Scientist: The binder covers a face of several strands and their adjoining loops on UPF0125 protein I596_2553, from Rhodanobacteraceae. The target sequence, possibly a single domain, is: MAEPSIRVEIAYADAAHQFLAEHRFAAGTTLAQALEASEVDRICRITWRTLAVGVWSRQAAPDTVLADGDRIEIYRPLKADPKDARRRRAAKGKPPRQP

The starting nanobody, numbered sequentially rather than by an antibody scheme, is: QVQLVESGGGLVQAGDSLRLSCAASGRTFSIERLGWFRQAPGKERERVASIRLDGNKTDYADSVKGRFTISRDNAKRTLYLQMNTLKPEDTAVYYCAAGNLFRLEYWGQGTQVTVSS

Here is the predicted structure of the unmutated complex.
């Protein structure tokens, strides 16, 4: 008899990387175990343990036990690129132009 | 940007059918995946069915396969869940969700389905 297995989709995207992959794992596999096995950190050049993660858009802890059909979502770092650039210009004291 | 409103829930007897509807409004052009999820009291939310809009690829939880059918009507911007042969274990709040392939950003308020034995 084959061991029970679960299907798990793993998703991550940022400006440089799009990662969407389905894996099969043993029943009882945790979120952390699945993400380590996926090599998502190496492929996307991230450190998932420093990022928010969820299962079907619900925040989840690394020790969460996965169920069949689960989707792990890794949320990209907060980037304020347009807003951060604007904040950096404001911090340099650039005066606003008046109409 | 996108609002989702579920309807069609209610109290039914085992063996009955229900059809849930999810009306979408707002800026739906970026939607690439939709789905139905449910949460029973004291349990975690689980996927019931999903559909990817590229090629209309559907996927179902094993517990509902053969009994539930996900479908959509693009002209009405509506997602459906046809639930046949309902069982008491199908009792839950059912949620519609939508988003891109990487994250389901938009969720409805939920509609209660109660199946009495």
């Amino acid at each position: 008899m084959a061991e029970p297995s679960i299907r798990v989709e793993i998703a991550y995207a940022d400006a440089a990387h799009q990662f969407l992959a389905e894996h099969r794992f043993a029943a009882g596999t945790t979120l952390a175990q699945a993400l380590e096995a996926s090599e998502v950190d190496r492929i996307c050049r991230i450190t998932w343990r420093t990022l928010a993660v969820g299962v079907w858009s619900r925040q989840a802890a690394p020790d969460t036990v996965l169920a069949d059909g689960d989707r792990i979502e890794i949320y990209r770092p907060l980037k304020a690129d347009p807003k951060d650039a604007r904040r950096r210009r404001a911090a340099k004291g650039k005066p606003p132009r008046q109409p | 940007q996108v609002q989702l409103v579920e309807s069609g829930g209610g109290l039914v007897q085992a063996g009955d059918s229900l059809r849930l509807s999810c009306a979408a409004s707002g800026r739906t052009f970026s939607i690439e995946r939709l789905g139905w999820f449910r949460q029973a009291p004291g349990k975690e939310r689980e996927r019931v069915a999903s559909i990817r809009l590229d090629g209309n690829k559907t996927d179902y939880a094993d517990s509902v396969k053969g009994r539930f059918t996900i479908s959509r009507d693009n002209a009405k911007r509506t997602l459906y869940l046809q639930m046949n042969t309902l069982k008491p274990e199908d009792t839950a709040v059912y949620y519609c969700a939508a988003g891109n392939l990487f994250r389901l950003e938009y969720w409805g308020q939920g509609t209660q389905v109660t199946v009495s034995s």

What meets what?

Colleague: Every structure and outcome here is predicted, with no binding measurements behind it. The nanobody's CDR3 loop lies across the target's Ala11, Ala13, Leu20 and Tyr75. Its framework gathers around the target's Trp56, while salt bridges reach the target's Arg7 and Glu9.

Scientist: The first round is Phe102Tyr, in the binder's CDR3. What does the phenylalanine touch?

Colleague: It rests against the target's Ala11, Tyr12, Ala13 and Gln18. Tyrosine scores below the baseline, and the model cannot place the binder reliably. The added hydroxyl may be hard to accommodate on this alanine-lined patch.

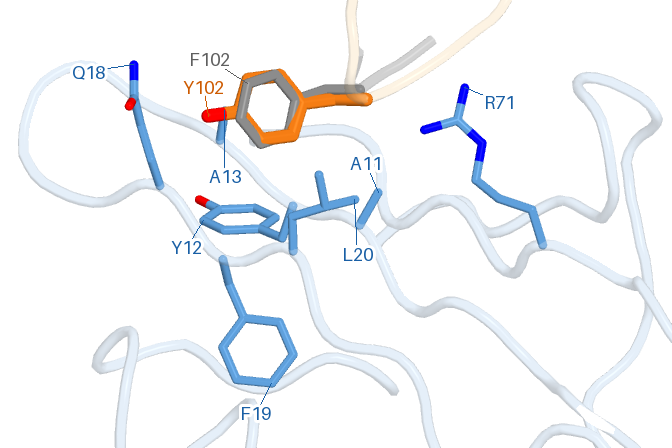
Phe102Tyr overlaid on the earlier pose near Ala11, Tyr12 and Ala13, with the old side chain gray, the new one orange and target residues blue. Only one of the repeated predictions is pictured each time, with dashes for its possible hydrogen bonds; the text follows the consensus of the predictions, so the two can differ.

Scientist: What about Phe29Ser and Arg33Leu in CDR1, with Arg103Tyr in CDR3?

Colleague: Phe29 has no lasting contact. Arg33 pairs with the target's Glu9 and touches Trp56, but sits near the positive Arg71. Arg103 leans on the target's Tyr75. Together the mutations give a large predicted gain and become the baseline. The binder shifts, Leu33 grazes Trp56 and Arg71, and Tyr103 meets Tyr75 and Arg97. Shedding positive charge beside target arginines may help, though no single mutation can be credited.

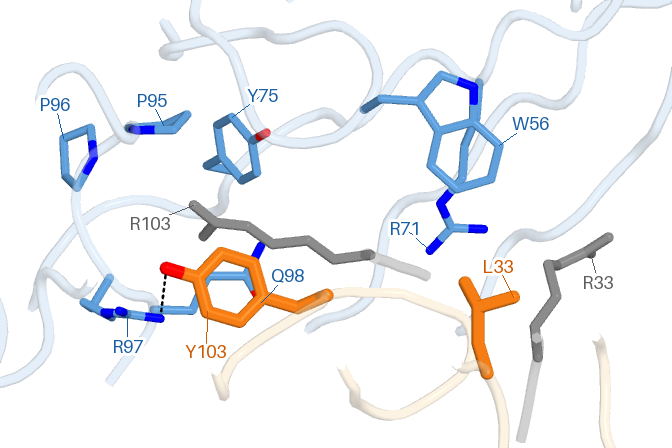
Arg103Tyr and Arg33Leu, with target Trp56, Arg71, Tyr75 and Arg97.

Scientist: And Arg52Lys in CDR2, combined with Asn100Asp and Tyr103Gly in CDR3?

Colleague: Arg52 forms a salt bridge with the target's Glu9, close to Arg71. Asn100 brushes Arg71, and Tyr103 has those Tyr75 and Arg97 contacts. The combination scores far below the baseline, with no dependable placement. Losing the tyrosine ring is a plausible cause, but the effects are entangled.

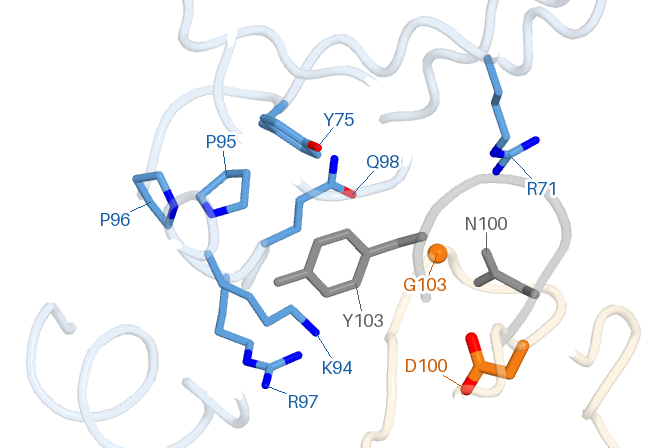
Tyr103Gly and Asn100Asp overlaid on the earlier pose, near target Arg71, Tyr75 and Arg97.

Scientist: What does Gly55Ala do in CDR2?

Colleague: The glycine makes no consistent target contact, and the mutation scores level with the baseline, so it is not kept. Alanine also stays clear of the target. The binder's Phe102 loses contact with the target's Leu20, at no evident cost.

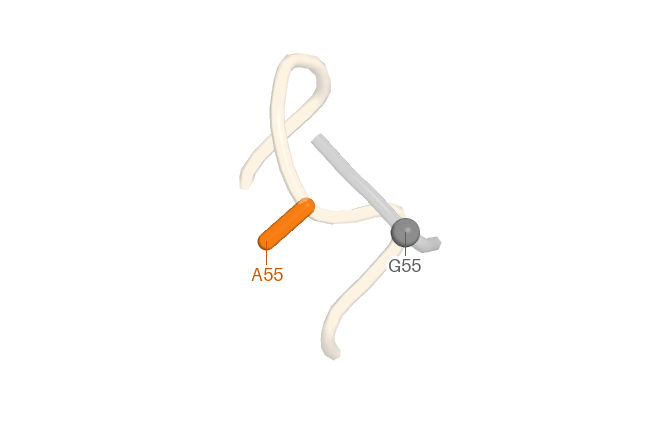
Gly55Ala, with no target residue close enough to draw.

Scientist: How does Ser50Leu fare in the same loop?

Colleague: Ser50 lightly touches the target's Trp56. Leucine is predicted to impair binding severely, and the complex becomes uncertain. A greasy side chain can suit a tryptophan, but there may be too little room here.

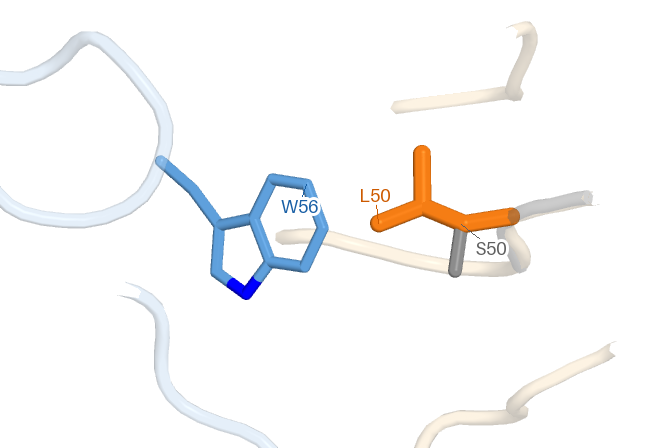
Ser50Leu overlaid on the earlier pose, beside target Trp56.

Scientist: What happens with Phe102Arg?

Colleague: In this baseline, Phe102 covers the target's Ala11, Tyr12, Ala13, Gln18 and Leu20, and its backbone hydrogen-bonds to Arg71. Arginine brings a large predicted loss, with no trustworthy pose. It probably puts a charge where a nonpolar ring fits, and near Arg71 as well.

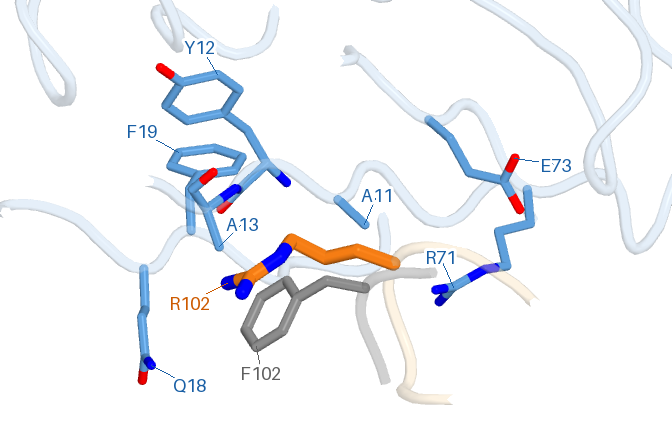
Phe102Arg overlaid on the earlier pose, near target Ala11, Ala13 and Arg71.

Scientist: And next door, Leu101Tyr?

Colleague: Leu101 nestles against the target's Leu20 and makes a backbone hydrogen bond to Arg71. The mutation is computed to be strongly unfavorable. That bond survives, but the binder moves, both Tyr101 and Phe102 are off Leu20, and Tyr103 leaves the target's Arg97. The larger ring seems unable to reproduce the leucine-to-leucine fit.

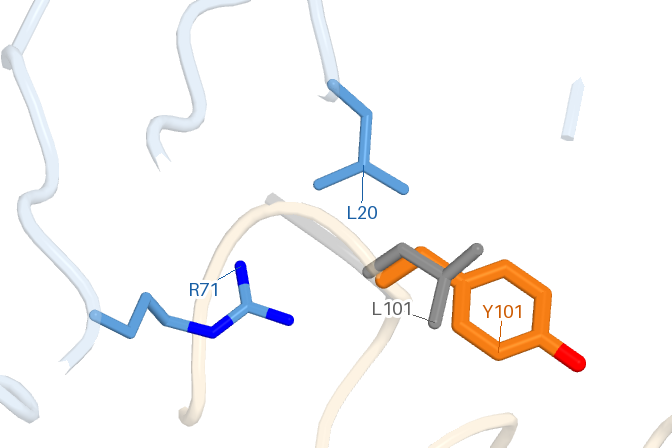
Leu101Tyr, with target Leu20 and Arg71.

Scientist: What about Phe102Ser?

Colleague: This replaces the ring spanning the target's Ala11, Ala13 and their neighbors. It scores far below the baseline, and no reliable arrangement emerges. Serine is presumably too small and polar to cover that patch.

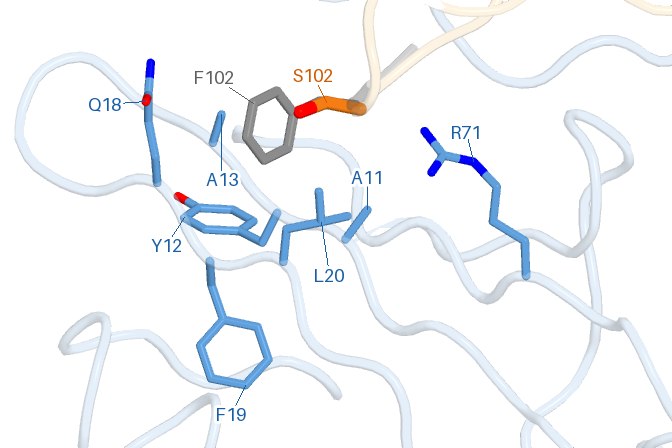
Phe102Ser overlaid on the earlier pose, near target Ala11, Ala13 and Leu20.

Scientist: How does Arg52His compare?

Colleague: Arg52 has the salt bridge to the target's Glu9 and the like-charge approach to Arg71. Histidine leaves predicted binding essentially unchanged, so arginine stays. His52 hydrogen-bonds to Glu9, and the binder's Leu33 settles against Arg71. A weaker attraction may be offset by less repulsion.

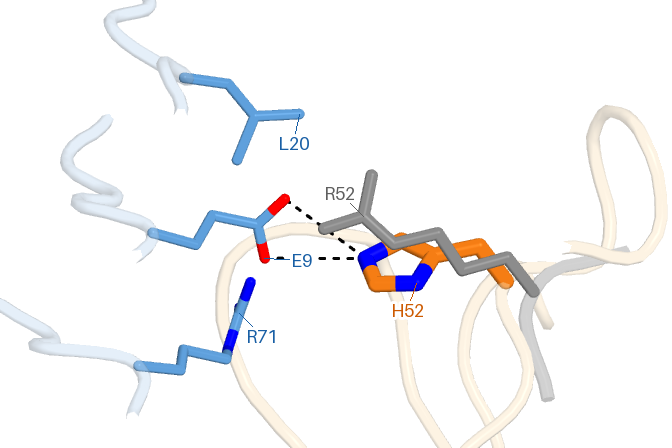
Arg52His, with target Glu9, Leu20 and Arg71.

Scientist: And Asp59Glu, in CDR2?

Colleague: Asp59 forms a salt bridge with the target's Arg7. The mutation gives a predicted loss. Glutamate keeps the bridge, but the binder shifts: its Tyr103 leaves the target's Arg97, and its Arg45 approaches the like-charged Arg58. The extra length may preserve one pairing at the expense of the wider fit.

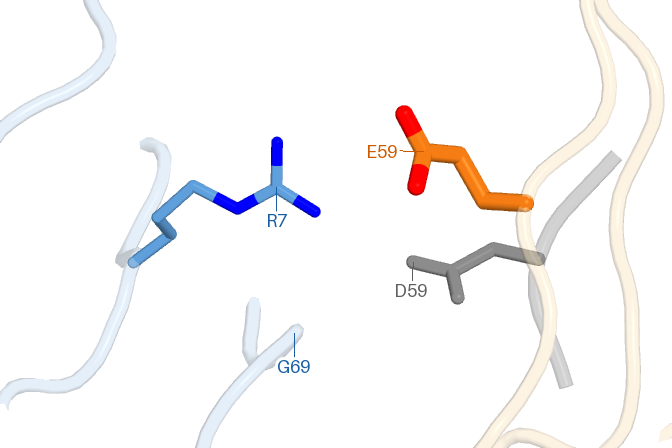
Asp59Glu, with target Arg7 and Gly69.

Scientist: What does Phe102His do?

Colleague: Again the starting point is the phenyl ring on the target's alanine patch. Histidine is computed to be highly unfavorable, leaving the binder's position unresolved. Aromaticity alone appears insufficient, since this ring is smaller and more polar.

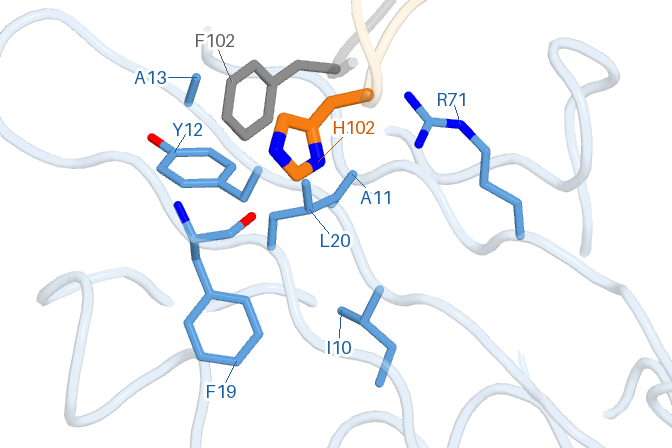
Phe102His overlaid on the earlier pose, near target Ala11, Tyr12 and Ala13.

Scientist: Further along CDR3, what about Glu105Gln?

Colleague: Glu105 only skims the target's Arg97. The mutation scores about even with the baseline and is not retained. Glutamine brushes the target's Lys94 instead, suggesting that the charge at this peripheral position matters little.

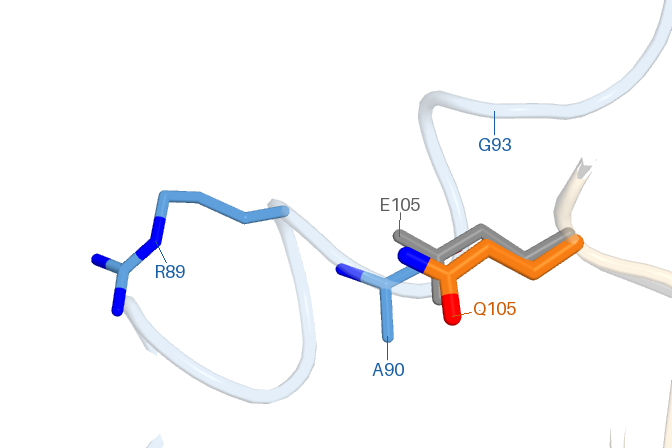
Glu105Gln, with the old binder overlaid on the new pose, near target Arg89, Ala90 and Gly93.

Scientist: And Asp59Trp?

Colleague: It replaces the aspartate paired with the target's Arg7, and is predicted to impair binding. Tryptophan lies against Arg7, Asp68 and Gly69, but the salt bridge is gone. The binder shifts, and its Glu44 and Arg45 lose contacts with the target's Ser57 and Arg58 loop. Together with the glutamate result, this suggests that a short acid fits best.

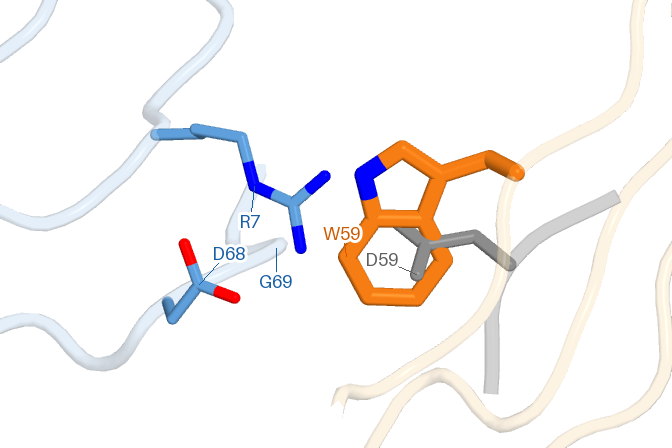
Asp59Trp, with target Arg7, Asp68 and Gly69.

Scientist: What does Arg52Lys do by itself?

Colleague: Arg52 sits between attraction to the target's Glu9 and repulsion from Arg71. Lysine scores above the baseline and is carried forward. It keeps the salt bridge without the close approach to Arg71, and the binder's Ser50 now rests on Trp56. Histidine also avoids Arg71 but gives up the ionic pairing, which may explain the difference. The earlier combined loss therefore probably comes from Asn100Asp, Tyr103Gly or both.

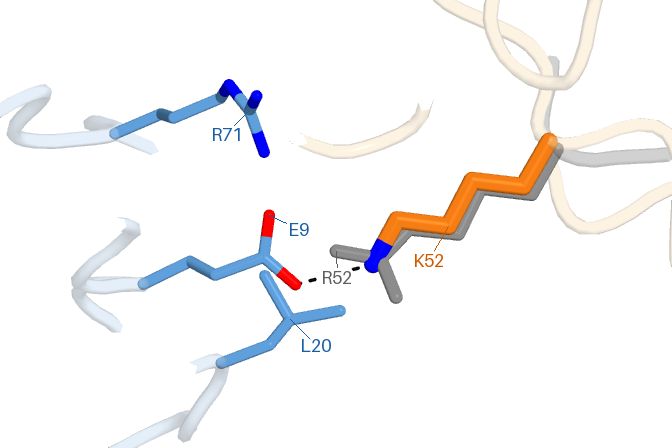
Arg52Lys, with target Glu9, Leu20 and Arg71.

Scientist: How about Leu104Val, in CDR3?

Colleague: Leu104 lies against the target's Trp56. Valine produces a large predicted loss. It still touches Trp56 and adds a backbone hydrogen bond to Ser57, but the binder shifts. Its Arg47 nears the target's Arg7 and its Asp59 nears Glu22, both like-charge pairs, while Phe102 leaves Leu20. The shorter side chain may reach Trp56 only by disturbing the rest.

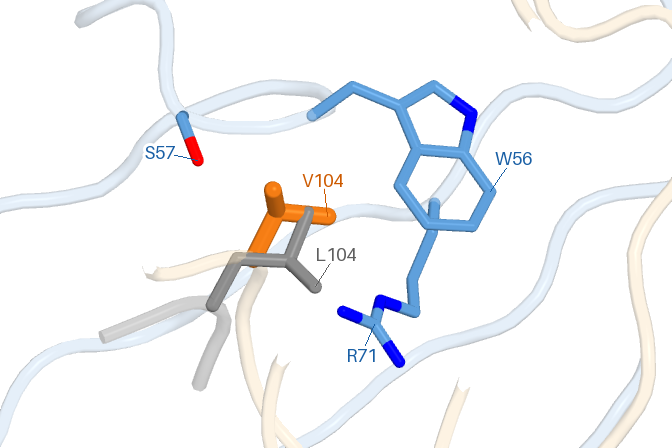
Leu104Val, with target Trp56, Ser57 and Arg71.

Scientist: What about Leu33Val, Asn100Leu and Leu101His together?

Colleague: Leu33 grazes the target's Trp56 and Arg71, Asn100 brushes Arg71, and Leu101 touches Leu20 while its backbone bonds to Arg71. The set scores far below the baseline, without a credible docking. Losing the leucine against Leu20 would echo Leu101Tyr, but this round cannot assign the cause.

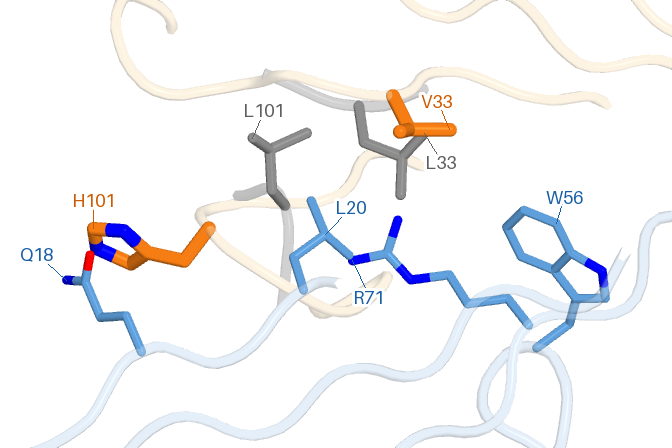
Leu101His and Leu33Val, with target Gln18, Leu20, Trp56 and Arg71.

Scientist: And Leu33Pro alone?

Colleague: The leucine has only those light contacts with the target's Trp56 and Arg71. Proline is predicted to impair binding greatly. It makes no lasting contact, and the binder moves. Tyr103 gains contacts, but Leu101 comes off the target's Leu20 and Ser50 off Trp56. Proline restricts the backbone and lacks an amide hydrogen, so it may distort the support for the binding loops.

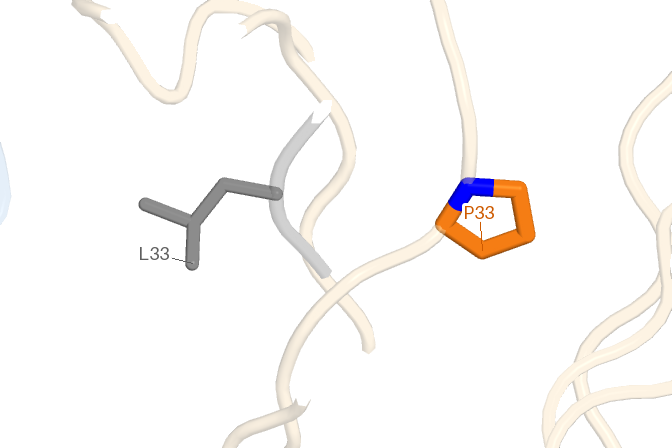
Leu33Pro, with the old binder overlaid on the new pose and no target residue close enough to draw.

Scientist: What happens with Tyr103His?

Colleague: Tyr103 now lies against the target's Tyr75, Pro96 and Arg97. The mutation is computed to be unfavorable. Histidine makes only glancing contact with Ser57, Arg71 and Tyr75, so the smaller ring probably fills this space less well.

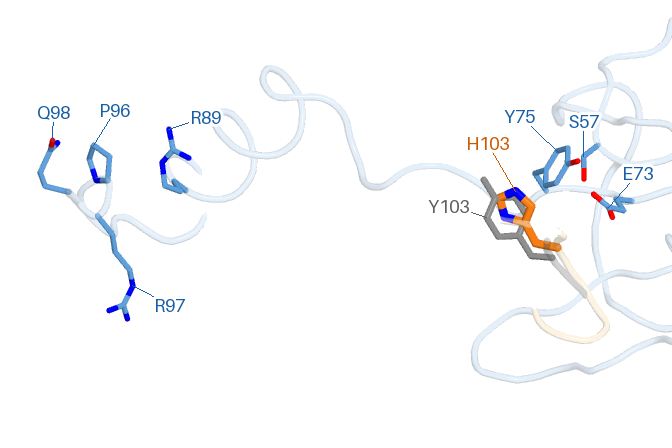
Tyr103His, with target Ser57, Tyr75, Pro96 and Arg97.

Scientist: And Asp54Ala, in CDR2?

Colleague: Asp54 has no persistent target contact. The mutation is predicted to improve binding and joins the baseline. Alanine makes no steady contact either, but the binder's Tyr103 gains hydrogen bonds to the backbones of the target's Ala13 and Ile74, and rests against Glu73. Ser50 loses its contact with Trp56. The effect looks indirect, and the contacts do not reveal how it arises.

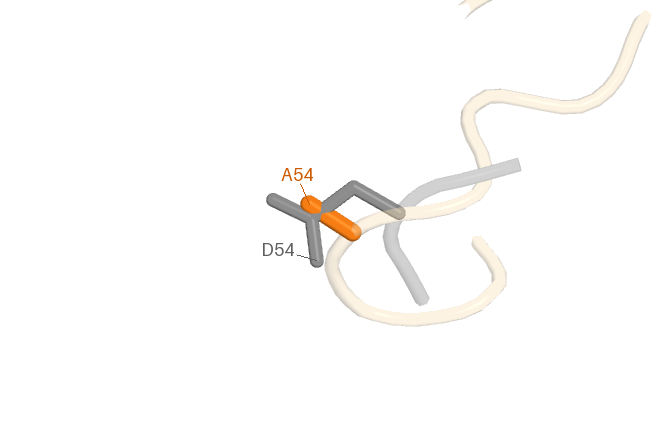
Asp54Ala, with no target residue close enough to draw.

Scientist: Which design comes out best overall?

Colleague: The one carrying Phe29Ser, Arg33Leu, Arg52Lys, Asp54Ala and Arg103Tyr. It scores far above the start, with a confidently predicted interface. Its sequence is: QVQLVESGGGLVQAGDSLRLSCAASGRTSSIELLGWFRQAPGKERERVASIKLAGNKTDYADSVKGRFTISRDNAKRTLYLQMNTLKPEDTAVYYCAAGNLFYLEYWGQGTQVTVSS

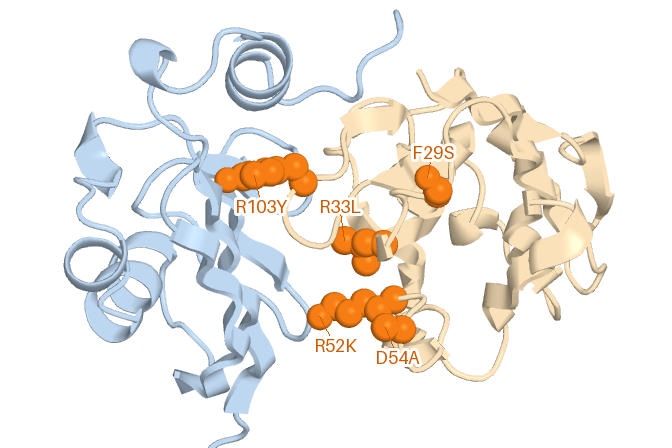
The whole final complex, with the target pale blue, the binder pale orange and side chains that differ from the start as orange spheres.

Scientist: So what does this target want from a binder?

Colleague: The predictions favor a closely fitted, largely nonpolar CDR3. That means Leu101 against the target's Leu20, Phe102 over Ala11, Ala13 and Gln18, and backbone hydrogen bonds from both to Arg71. Tyr103 supplies a large ring beside the target's Tyr75, and Leu104 reaches Trp56.

The binder's framework contributes too, although no round varies it. Phe37 and Arg47 flank the target's Trp56, Glu44 pairs with Arg58, Arg45 bonds to that loop's backbone, and Trp107 meets Ser57, Pro95 and Pro96. In CDR2, the favored charges are lysine at 52 for the target's Glu9 and a short aspartate at 59 for Arg7.

The predictions argue against polar or charged replacements at binder position 102, tyrosine at 101, smaller side chains at 103 and 104, leucine's bulk at 50 and proline at 33. They also suggest keeping positive charge from crowding the target's Arg71, and distrusting a new contact that comes at the cost of the surrounding fit.